How can a small protein grip a surface that mixes water-loving carboxylates with greasy side chains? Charged groups need partners to repay the water they lose, while hydrocarbon needs a close fit. Our site, on a bacterial GNAT family N-acetyltransferase, poses both problems, and our binder is a nanobody.

The target sequence: MKQYRIDELRPKDHEEIKAYFEERFGSSQMEGVYWIPLDPDLLDEVQAAHAECQPFYFAVVLQPTTISFEFLIRTRNRVRCDCIRYANDAQRDSIIHFADSIFETLKILT

The starting nanobody: QVQLVESGGGLVQAEGSLRLSCLVSGDISIIYLMGWYRQAPGKQREFVARIGSSGSTKYADSVRGRFTISKDNSKKTLYLQMGSLQPEDTAVYYCRLYHVFAYWGQGTQVTVSS

Predicted structure:
Amino acid sequence: MKQYRIDELRPKDHEEIKAYFEERFGSSQMEGVYWIPLDPDLLDEVQAAHAECQPFYFAVVLQPTTISFEFLIRTRNRVRCDCIRYANDAQRDSIIHFADSIFETLKILT
Amino acid sequence: QVQLVESGGGLVQAEGSLRLSCLVSGDISIIYLMGWYRQAPGKQREFVARIGSSGSTKYADSVRGRFTISKDNSKKTLYLQMGSLQPEDTAVYYCRLYHVFAYWGQGTQVTVSS
């Protein structure tokens, strides 16, 4: 899958999620887009070998009624590279865990 | 708030076995990705094993075939069954929950005598 997406956020949910991300990851430079660091212990072999590309990130896209956790693993240091690829099973597990822990903390029904 | 508590460490003779446990407590309903690390005196912490939500596993080469990672979601507990223990397995063993922010246990000492 390319993303973990929750639709039908209520305005209160959106406000709380935005506050959560702003407090922990700072204000986004692009409205509603947050770059979240990927755990370096979960880099695959290609990503671990590409020291010049590290650190790696995934994006969270927050819109008025939706939030999407993108599974494309990317770097700020390259636009194109073979280390930019979709999350493997372990990376996906960590991203979904991150998403669900936020929903549990903020009491968001999914 | 999530807390990880390891237990089951101790002193064991070479070729012996131990089972480590890690109890997960706090605001978490599903265990997605967890693992074990160890740190021997004077060395850096190293990866031992991890298990994902599907039950898929990964092991460090040094323990493959001797150690088995498992979990029990109903008890929110991660296990490490350690067999054929050798003195070089002596270390403090740490439980880890993989999250954007890592959660670590306090560790449990395993000592393997020759």
């Amino acid at each position: 899958m390319k993303q973990y997406r929750i639709d039908e956020l209520r305005p209160k949910d959106h406000e709380e999620i935005k506050a959560y991300f702003e407090e922990r990851f700072g204000s986004s430079q692009m409205e509603g887009v947050y770059w979240i660091p990927l755990d370096p212990d979960l880099l695959d072999e290609v990503q671990a070998a590409h020291a010049e590309c590290q650190p790696f990130y995934f994006a969270v896209v927050l819109q008025p009624t939706t939030i999407s956790f993108e599974f494309l693993i990317r770097t700020r240091n390259r636009v194109r590279c073979d280390c930019i690829r979709y999350a493997n099973d372990a990376q996906r597990d960590s991203i979904i865990h991150f998403a669900d822990s936020i929903f549990e903390t903020l009491k968001i029904l999914t | 708030q999530v807390q990880l508590v390891e237990s089951g460490g101790g002193l064991v003779q070479a070729e012996g076995s131990l089972r480590l446990s890690c109890l997960v407590s706090g605001d978490i309903s599903i265990i997605y990705l967890m693992g074990w690390y160890r740190q021997a005196p004077g060395k850096q912490r190293e990866f031992v094993a991890r298990i994902g939500s599907s039950g898929s596993t990964k092991y460090a080469d040094s323990v493959r075939g001797r150690f088995t990672i498992s979990k029990d979601n109903s008890k929110k507990t991660l296990y490490l069954q350690m067999g054929s223990l050798q003195p070089e397995d002596t270390a403090v063993y740490y439980c880890r929950l993989y999250h954007v922010f890592a959660y670590w246990g306090q560790g449990t000492q395993v000592t393997v005598s020759s």

Residues are numbered sequentially along each chain, without an antibody numbering scheme. Every structure and binding effect here is a model's prediction, and none is a measurement. Each variant is built on and compared with the reference, the best design so far.

What happens with S29Y/L33Y/R50M? The binder's Ser29 hydrogen-bonds to target Glu104, Leu33 rests on target Leu42 and Ala90, and Arg50 also touches Leu42. The variant ranks far worse, with no reliable binding pose. Two new rings may crowd the interface, but we cannot single out a substitution.

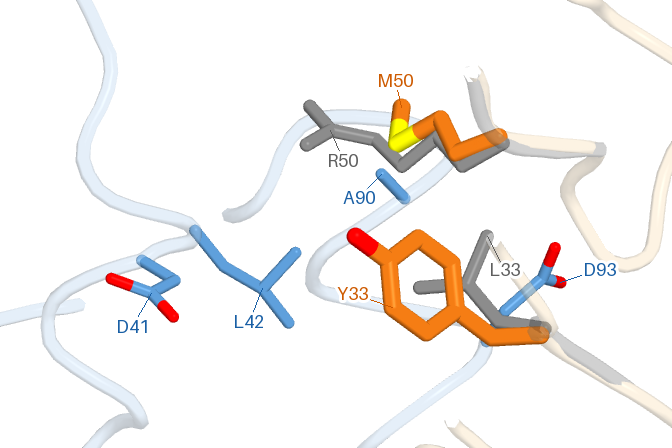
L33Y and R50M overlaid on the earlier pose near target Leu42 and Ala90, with old side chains gray, new ones orange and target residues blue. Only one of the repeated predictions is pictured each time, with dashes for its possible hydrogen bonds; the description keeps to bonds found in a majority of the models.

What about R96K, in CDR3, where the arginine forms salt bridges with target Asp39 and Asp41 and packs against the latter? This is a predicted gain, and it becomes the reference. Lysine keeps both bridges without the packing, so its smaller charged tip perhaps fits this acidic pair more easily.

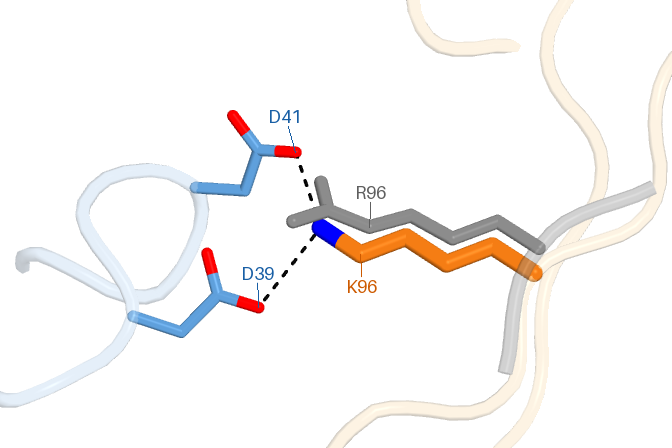
R96K beside target Asp39 and Asp41.

How does I28R fare in CDR1, where the isoleucine's backbone hydrogen-bonds to target Glu104? It ranks better and is carried forward. Arg28 makes no steady contact, while the binder's Ser29 switches its hydrogen bond from Glu104 to target His97. Positive charge near an acidic surface may help, though the contacts do not explain the gain.

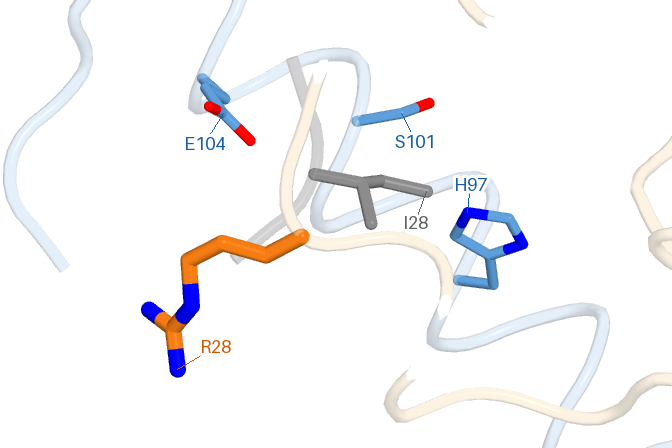
I28R near target His97, Ser101 and Glu104.

And Y98Q? This CDR3 tyrosine lies against target Leu42, and its backbone hydrogen-bonds to target His97. The predicted loss is large, and the model cannot place the binder with confidence. A flexible amide is probably a poor substitute for a broad ring against leucine.

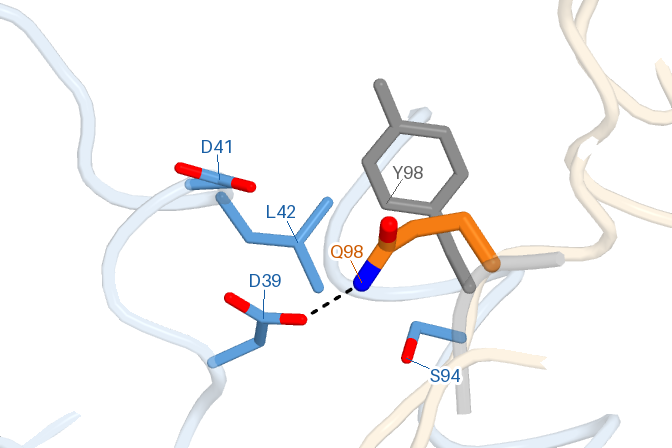
Y98Q near target Asp39, Asp41 and Leu42.

What comes of L33F/K96M/A102K? The binder's Leu33 contacts target Leu42, Ala90 and Asp93, Lys96 bridges target Asp39 and Asp41, and Ala102 just grazes Asp39. The combination ranks far worse and yields no dependable pose. Methionine cannot form salt bridges, a plausible cost, although either companion substitution could contribute.

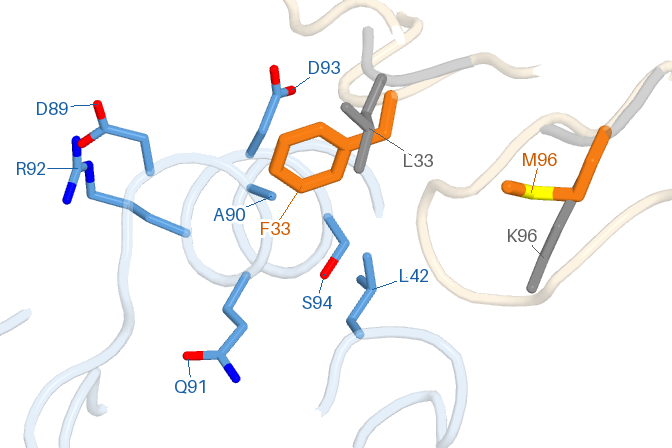
L33F and K96M overlaid on the earlier pose near target Leu42, Ala90 and Asp93.

What does H99E do to a CDR3 position that packs against target His97 and Phe98 and hydrogen-bonds to target Ser101? It brings a predicted loss. Glutamate touches and hydrogen-bonds to His97 but gives up the other two partners, and CDR1 contacts shift. Another negative charge may also be unwelcome beside this acidic helix.

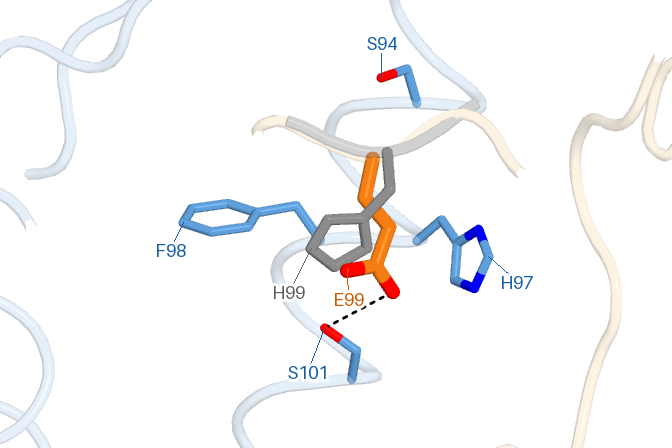
H99E among target His97, Phe98 and Ser101.

Where does Y98K/F101D/A102L take us? In CDR3, Tyr98 meets target Leu42 and His97, Phe101 leans on target Phe25, and Ala102 brushes target Asp39. The result is a large predicted loss, with no trustworthy pose. Two rings that cover hydrophobic residues become charges, a likely cause, though the effects cannot be separated.

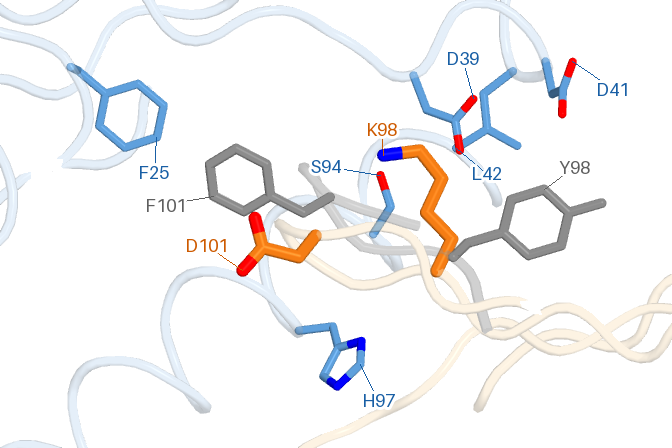
Y98K and F101D overlaid on the earlier pose near target Phe25, Leu42 and His97.

How about D27T/S29T/G52H? The binder's Asp27 sits near the like charge of target Glu104, Ser29 hydrogen-bonds to target His97, and CDR2's Gly52 scarcely reaches target Asp93. This ranks far worse, and no convincing pose emerges. Histidine may need room that glycine does not, but that remains a guess.

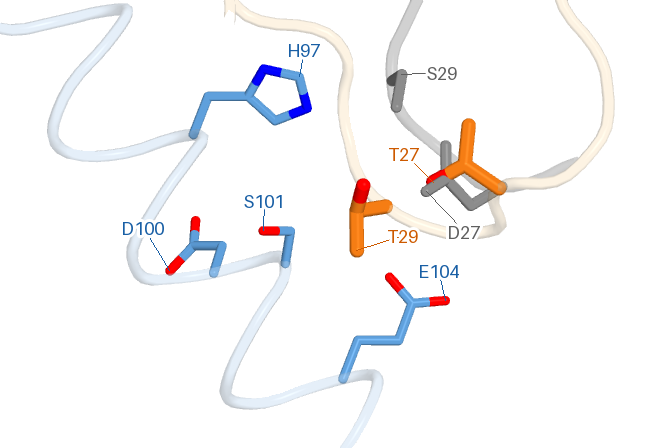
S29T and D27T overlaid on the earlier pose near target His97 and Glu104.

What follows from Y32L, when this CDR1 tyrosine covers target Ile96, His97 and Asp100 and hydrogen-bonds to Asp100? The variant ranks worse. Leucine packs against target Asp93, Ile96 and His97, and its backbone bonds to His97, but it leaves Asp100 behind. That carboxylate probably favors a hydrogen-bond donor here.

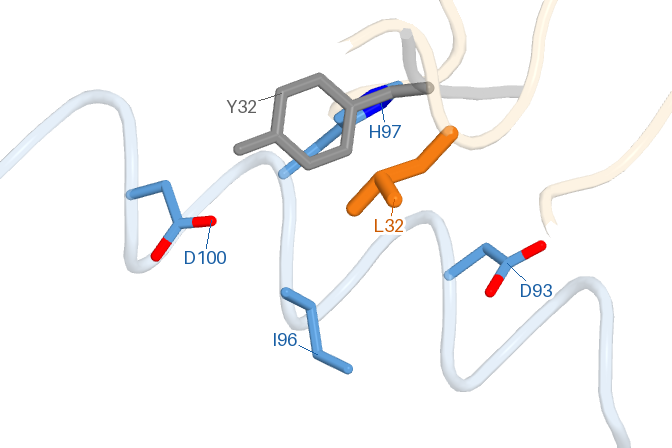
Y32L against target Asp93, Ile96, His97 and Asp100.

And S53V, in CDR2, where serine hydrogen-bonds to target Asp93 through both backbone and side chain? We get a predicted loss. Valine keeps the backbone bond and presses against Asp93, but has no hydroxyl to offer. Covering a carboxylate with hydrocarbon is likely a poor exchange.

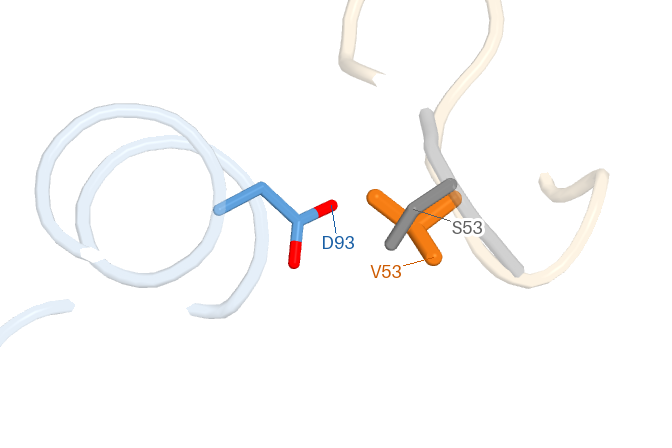
S53V beside target Asp93.

What should we expect of D27S/V100H/F101Y? The binder's Asp27 lies near target Glu104, Val100 nestles against target Ile36, Phe58 and Phe98, and Phe101 meets target Phe25. Together they rank worse. Ser27 hardly touches Glu104, His100 reaches Phe25 but loses Phe58, and Tyr101 has no stable contact. Added polarity may suit this oily patch poorly, though no substitution is isolated.

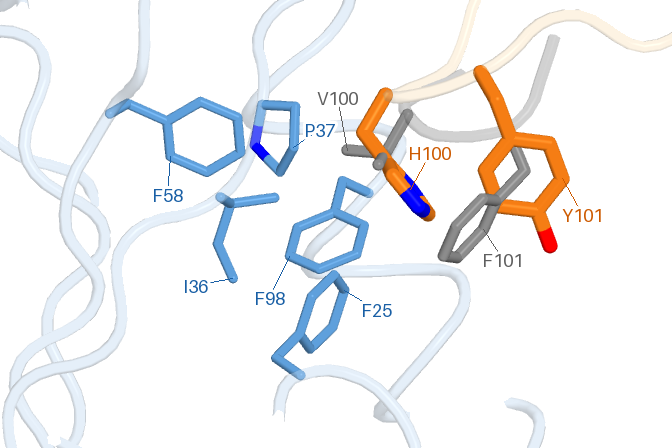
V100H and F101Y near target Phe25, Ile36, Phe58 and Phe98.

Then what of V100I, at that same CDR3 position against target Ile36, Phe58 and Phe98? It ranks about the same, so the reference keeps valine. Isoleucine retains all three contacts and adds target Phe25, while the binder's Ser29 loses its bond to target His97. The patch seems to accept either branched hydrocarbon.

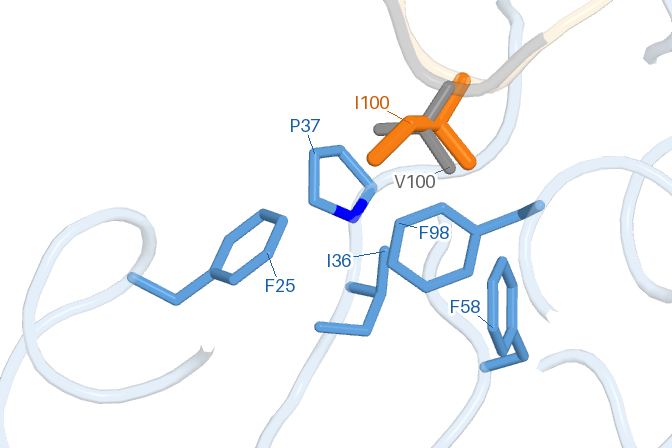
V100I among target Phe25, Ile36, Phe58 and Phe98.

What does Y98G make of the binder tyrosine that touches target Leu42 and bonds through its backbone to target His97? A large predicted loss follows, and the pose is uncertain. Glycine still has a backbone to offer, so the missing ring, or added loop flexibility, is the likelier explanation.

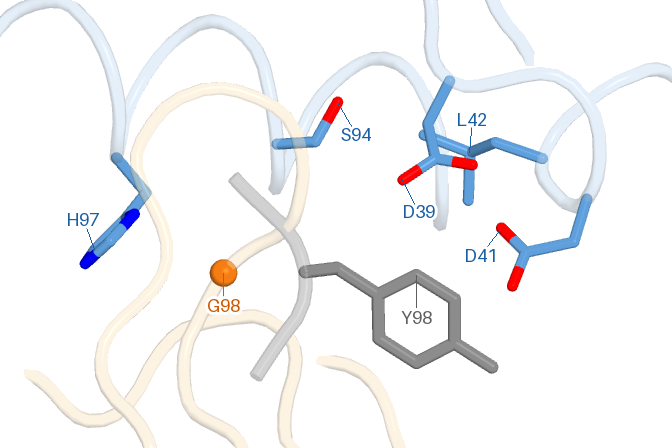
Y98G near target Leu42 and His97.

How does S29T/Y32R/H99S compare? The binder's Ser29 bonds to target His97; Tyr32 contacts target Ile96, His97 and Asp100; and His99 contacts target His97, Phe98 and Ser101. This variant ranks better and becomes the reference. Thr29 keeps the His97 bond and touches Asp100. Arg32 lies along target Asp93 and Ile96 and forms a salt bridge with Asp100, while Ser99 bonds to His97 and the Phe98 backbone.

Nearby, the binder's Arg28 now bridges to target Glu104 and Asp27 bonds to His97, although Tyr98 loses its backbone bond there. Better charge pairing along the helix plausibly explains the gain, but credit belongs to the trio.

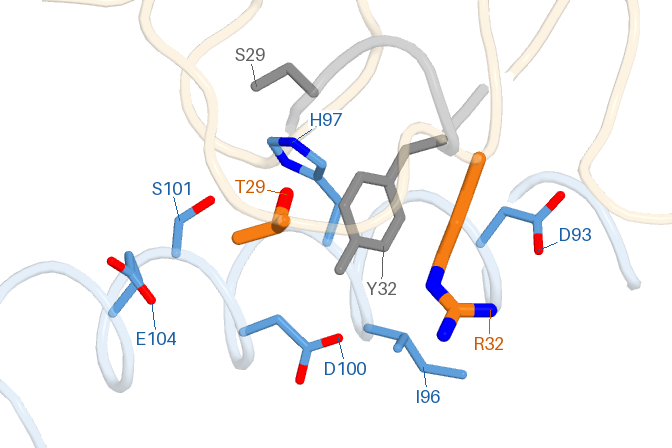
Y32R and S29T along target Asp93, Ile96, His97, Asp100 and Glu104.

What about L97K, where the CDR3 leucine packs against target His97? It ranks far worse. Lysine still touches His97, and the binder's Arg32 and Tyr98 gain backbone bonds to it, but the bonds from Asp27, Thr29 and Ser99 all vanish. A charge here apparently unsettles the network around that histidine.

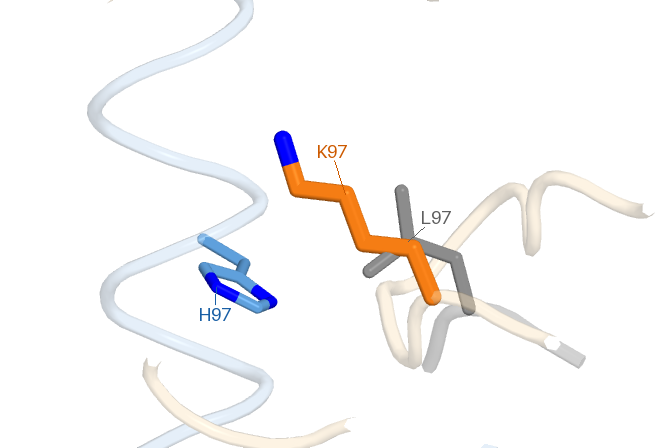
L97K beside target His97.

And Y98N, now that the binder's tyrosine contacts only target Leu42? The predicted loss is large. Asparagine still touches Leu42 and even adds a hydrogen bond to target Asp39, so the contacts alone do not account for it. Alongside glutamine and glycine, it suggests that the ring's size and shape matter.

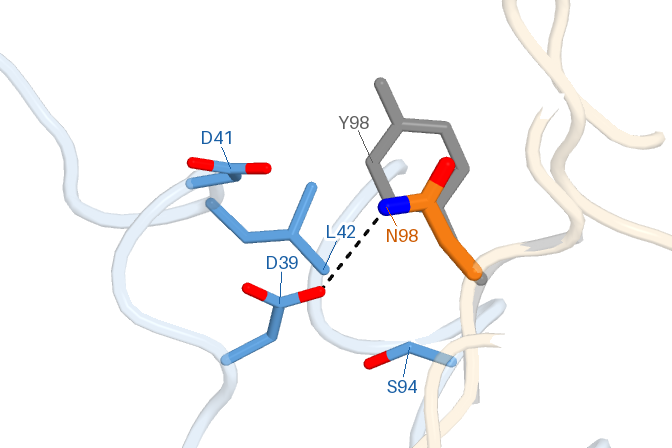
Y98N near target Asp39, Asp41 and Leu42.

What results from R28K/R32L/S53I? The binder's Arg28 and Arg32 form salt bridges with target Glu104 and Asp100, respectively, and Ser53 bonds twice to target Asp93. The variant ranks far worse. Lys28 only skims Glu104, Leu32 settles on target Ile96 and His97, and Ile53 keeps just the backbone bond while packing against Asp93. Three carboxylates lose side-chain partners, a likely cost that echoes the earlier single substitutions at 32 and 53.

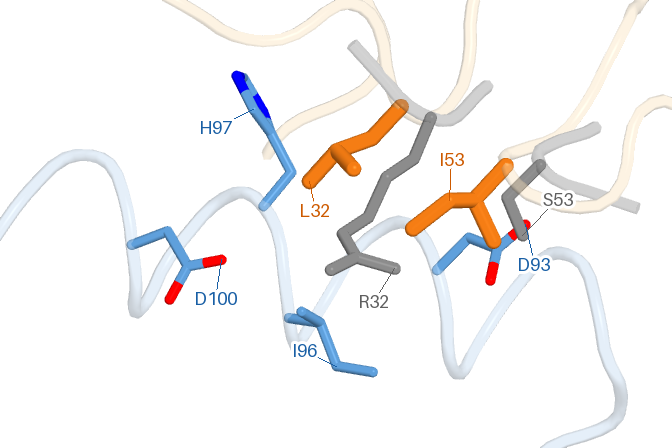
R32L and S53I near target Asp93, Ile96, His97 and Asp100.

The best design overall therefore carries I28R/S29T/Y32R/R96K/H99S. It ranks far better than the start, and its predicted interface is confident.

Its sequence: QVQLVESGGGLVQAEGSLRLSCLVSGDRTIIRLMGWYRQAPGKQREFVARIGSSGSTKYADSVRGRFTISKDNSKKTLYLQMGSLQPEDTAVYYCKLYSVFAYWGQGTQVTVSS

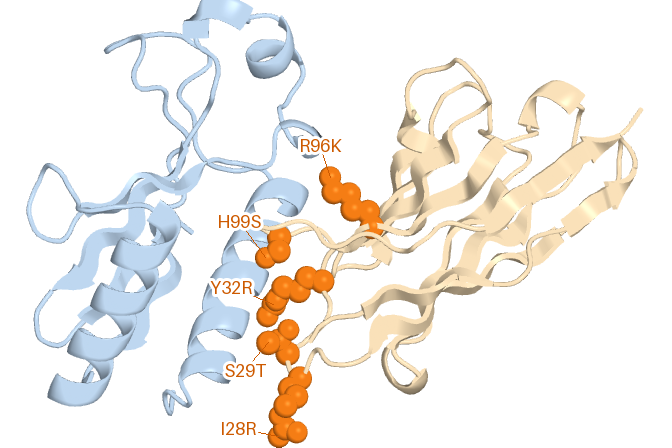
The final complex, with the target pale blue, the binder pale orange and side chains that differ from the start as orange spheres.

So what does this target want? The predictions favor partners for its carboxylates: binder Lys96 for target Asp39 and Asp41, with framework Tyr37 also bonding to Asp41; Arg28 for target Glu104; Arg32 for target Asp100; and the Ser53 hydroxyl for target Asp93. Around target His97, they favor the binder's Leu97, accompanied in the best design by hydrogen bonds from Asp27, Thr29 and Ser99.

For the hydrophobic surface, they favor binder Tyr98 against target Leu42, and valine or isoleucine at binder position 100 against target Ile36, Phe58 and Phe98. The binder's Leu33 and Phe101 complete that cover, though neither is varied alone. The predictions disfavor replacing Tyr98 with a small or polar residue, putting lysine at binder position 97 or glutamate at 99, and leaving only hydrocarbon at 32 or 53 where a carboxylate has had a partner.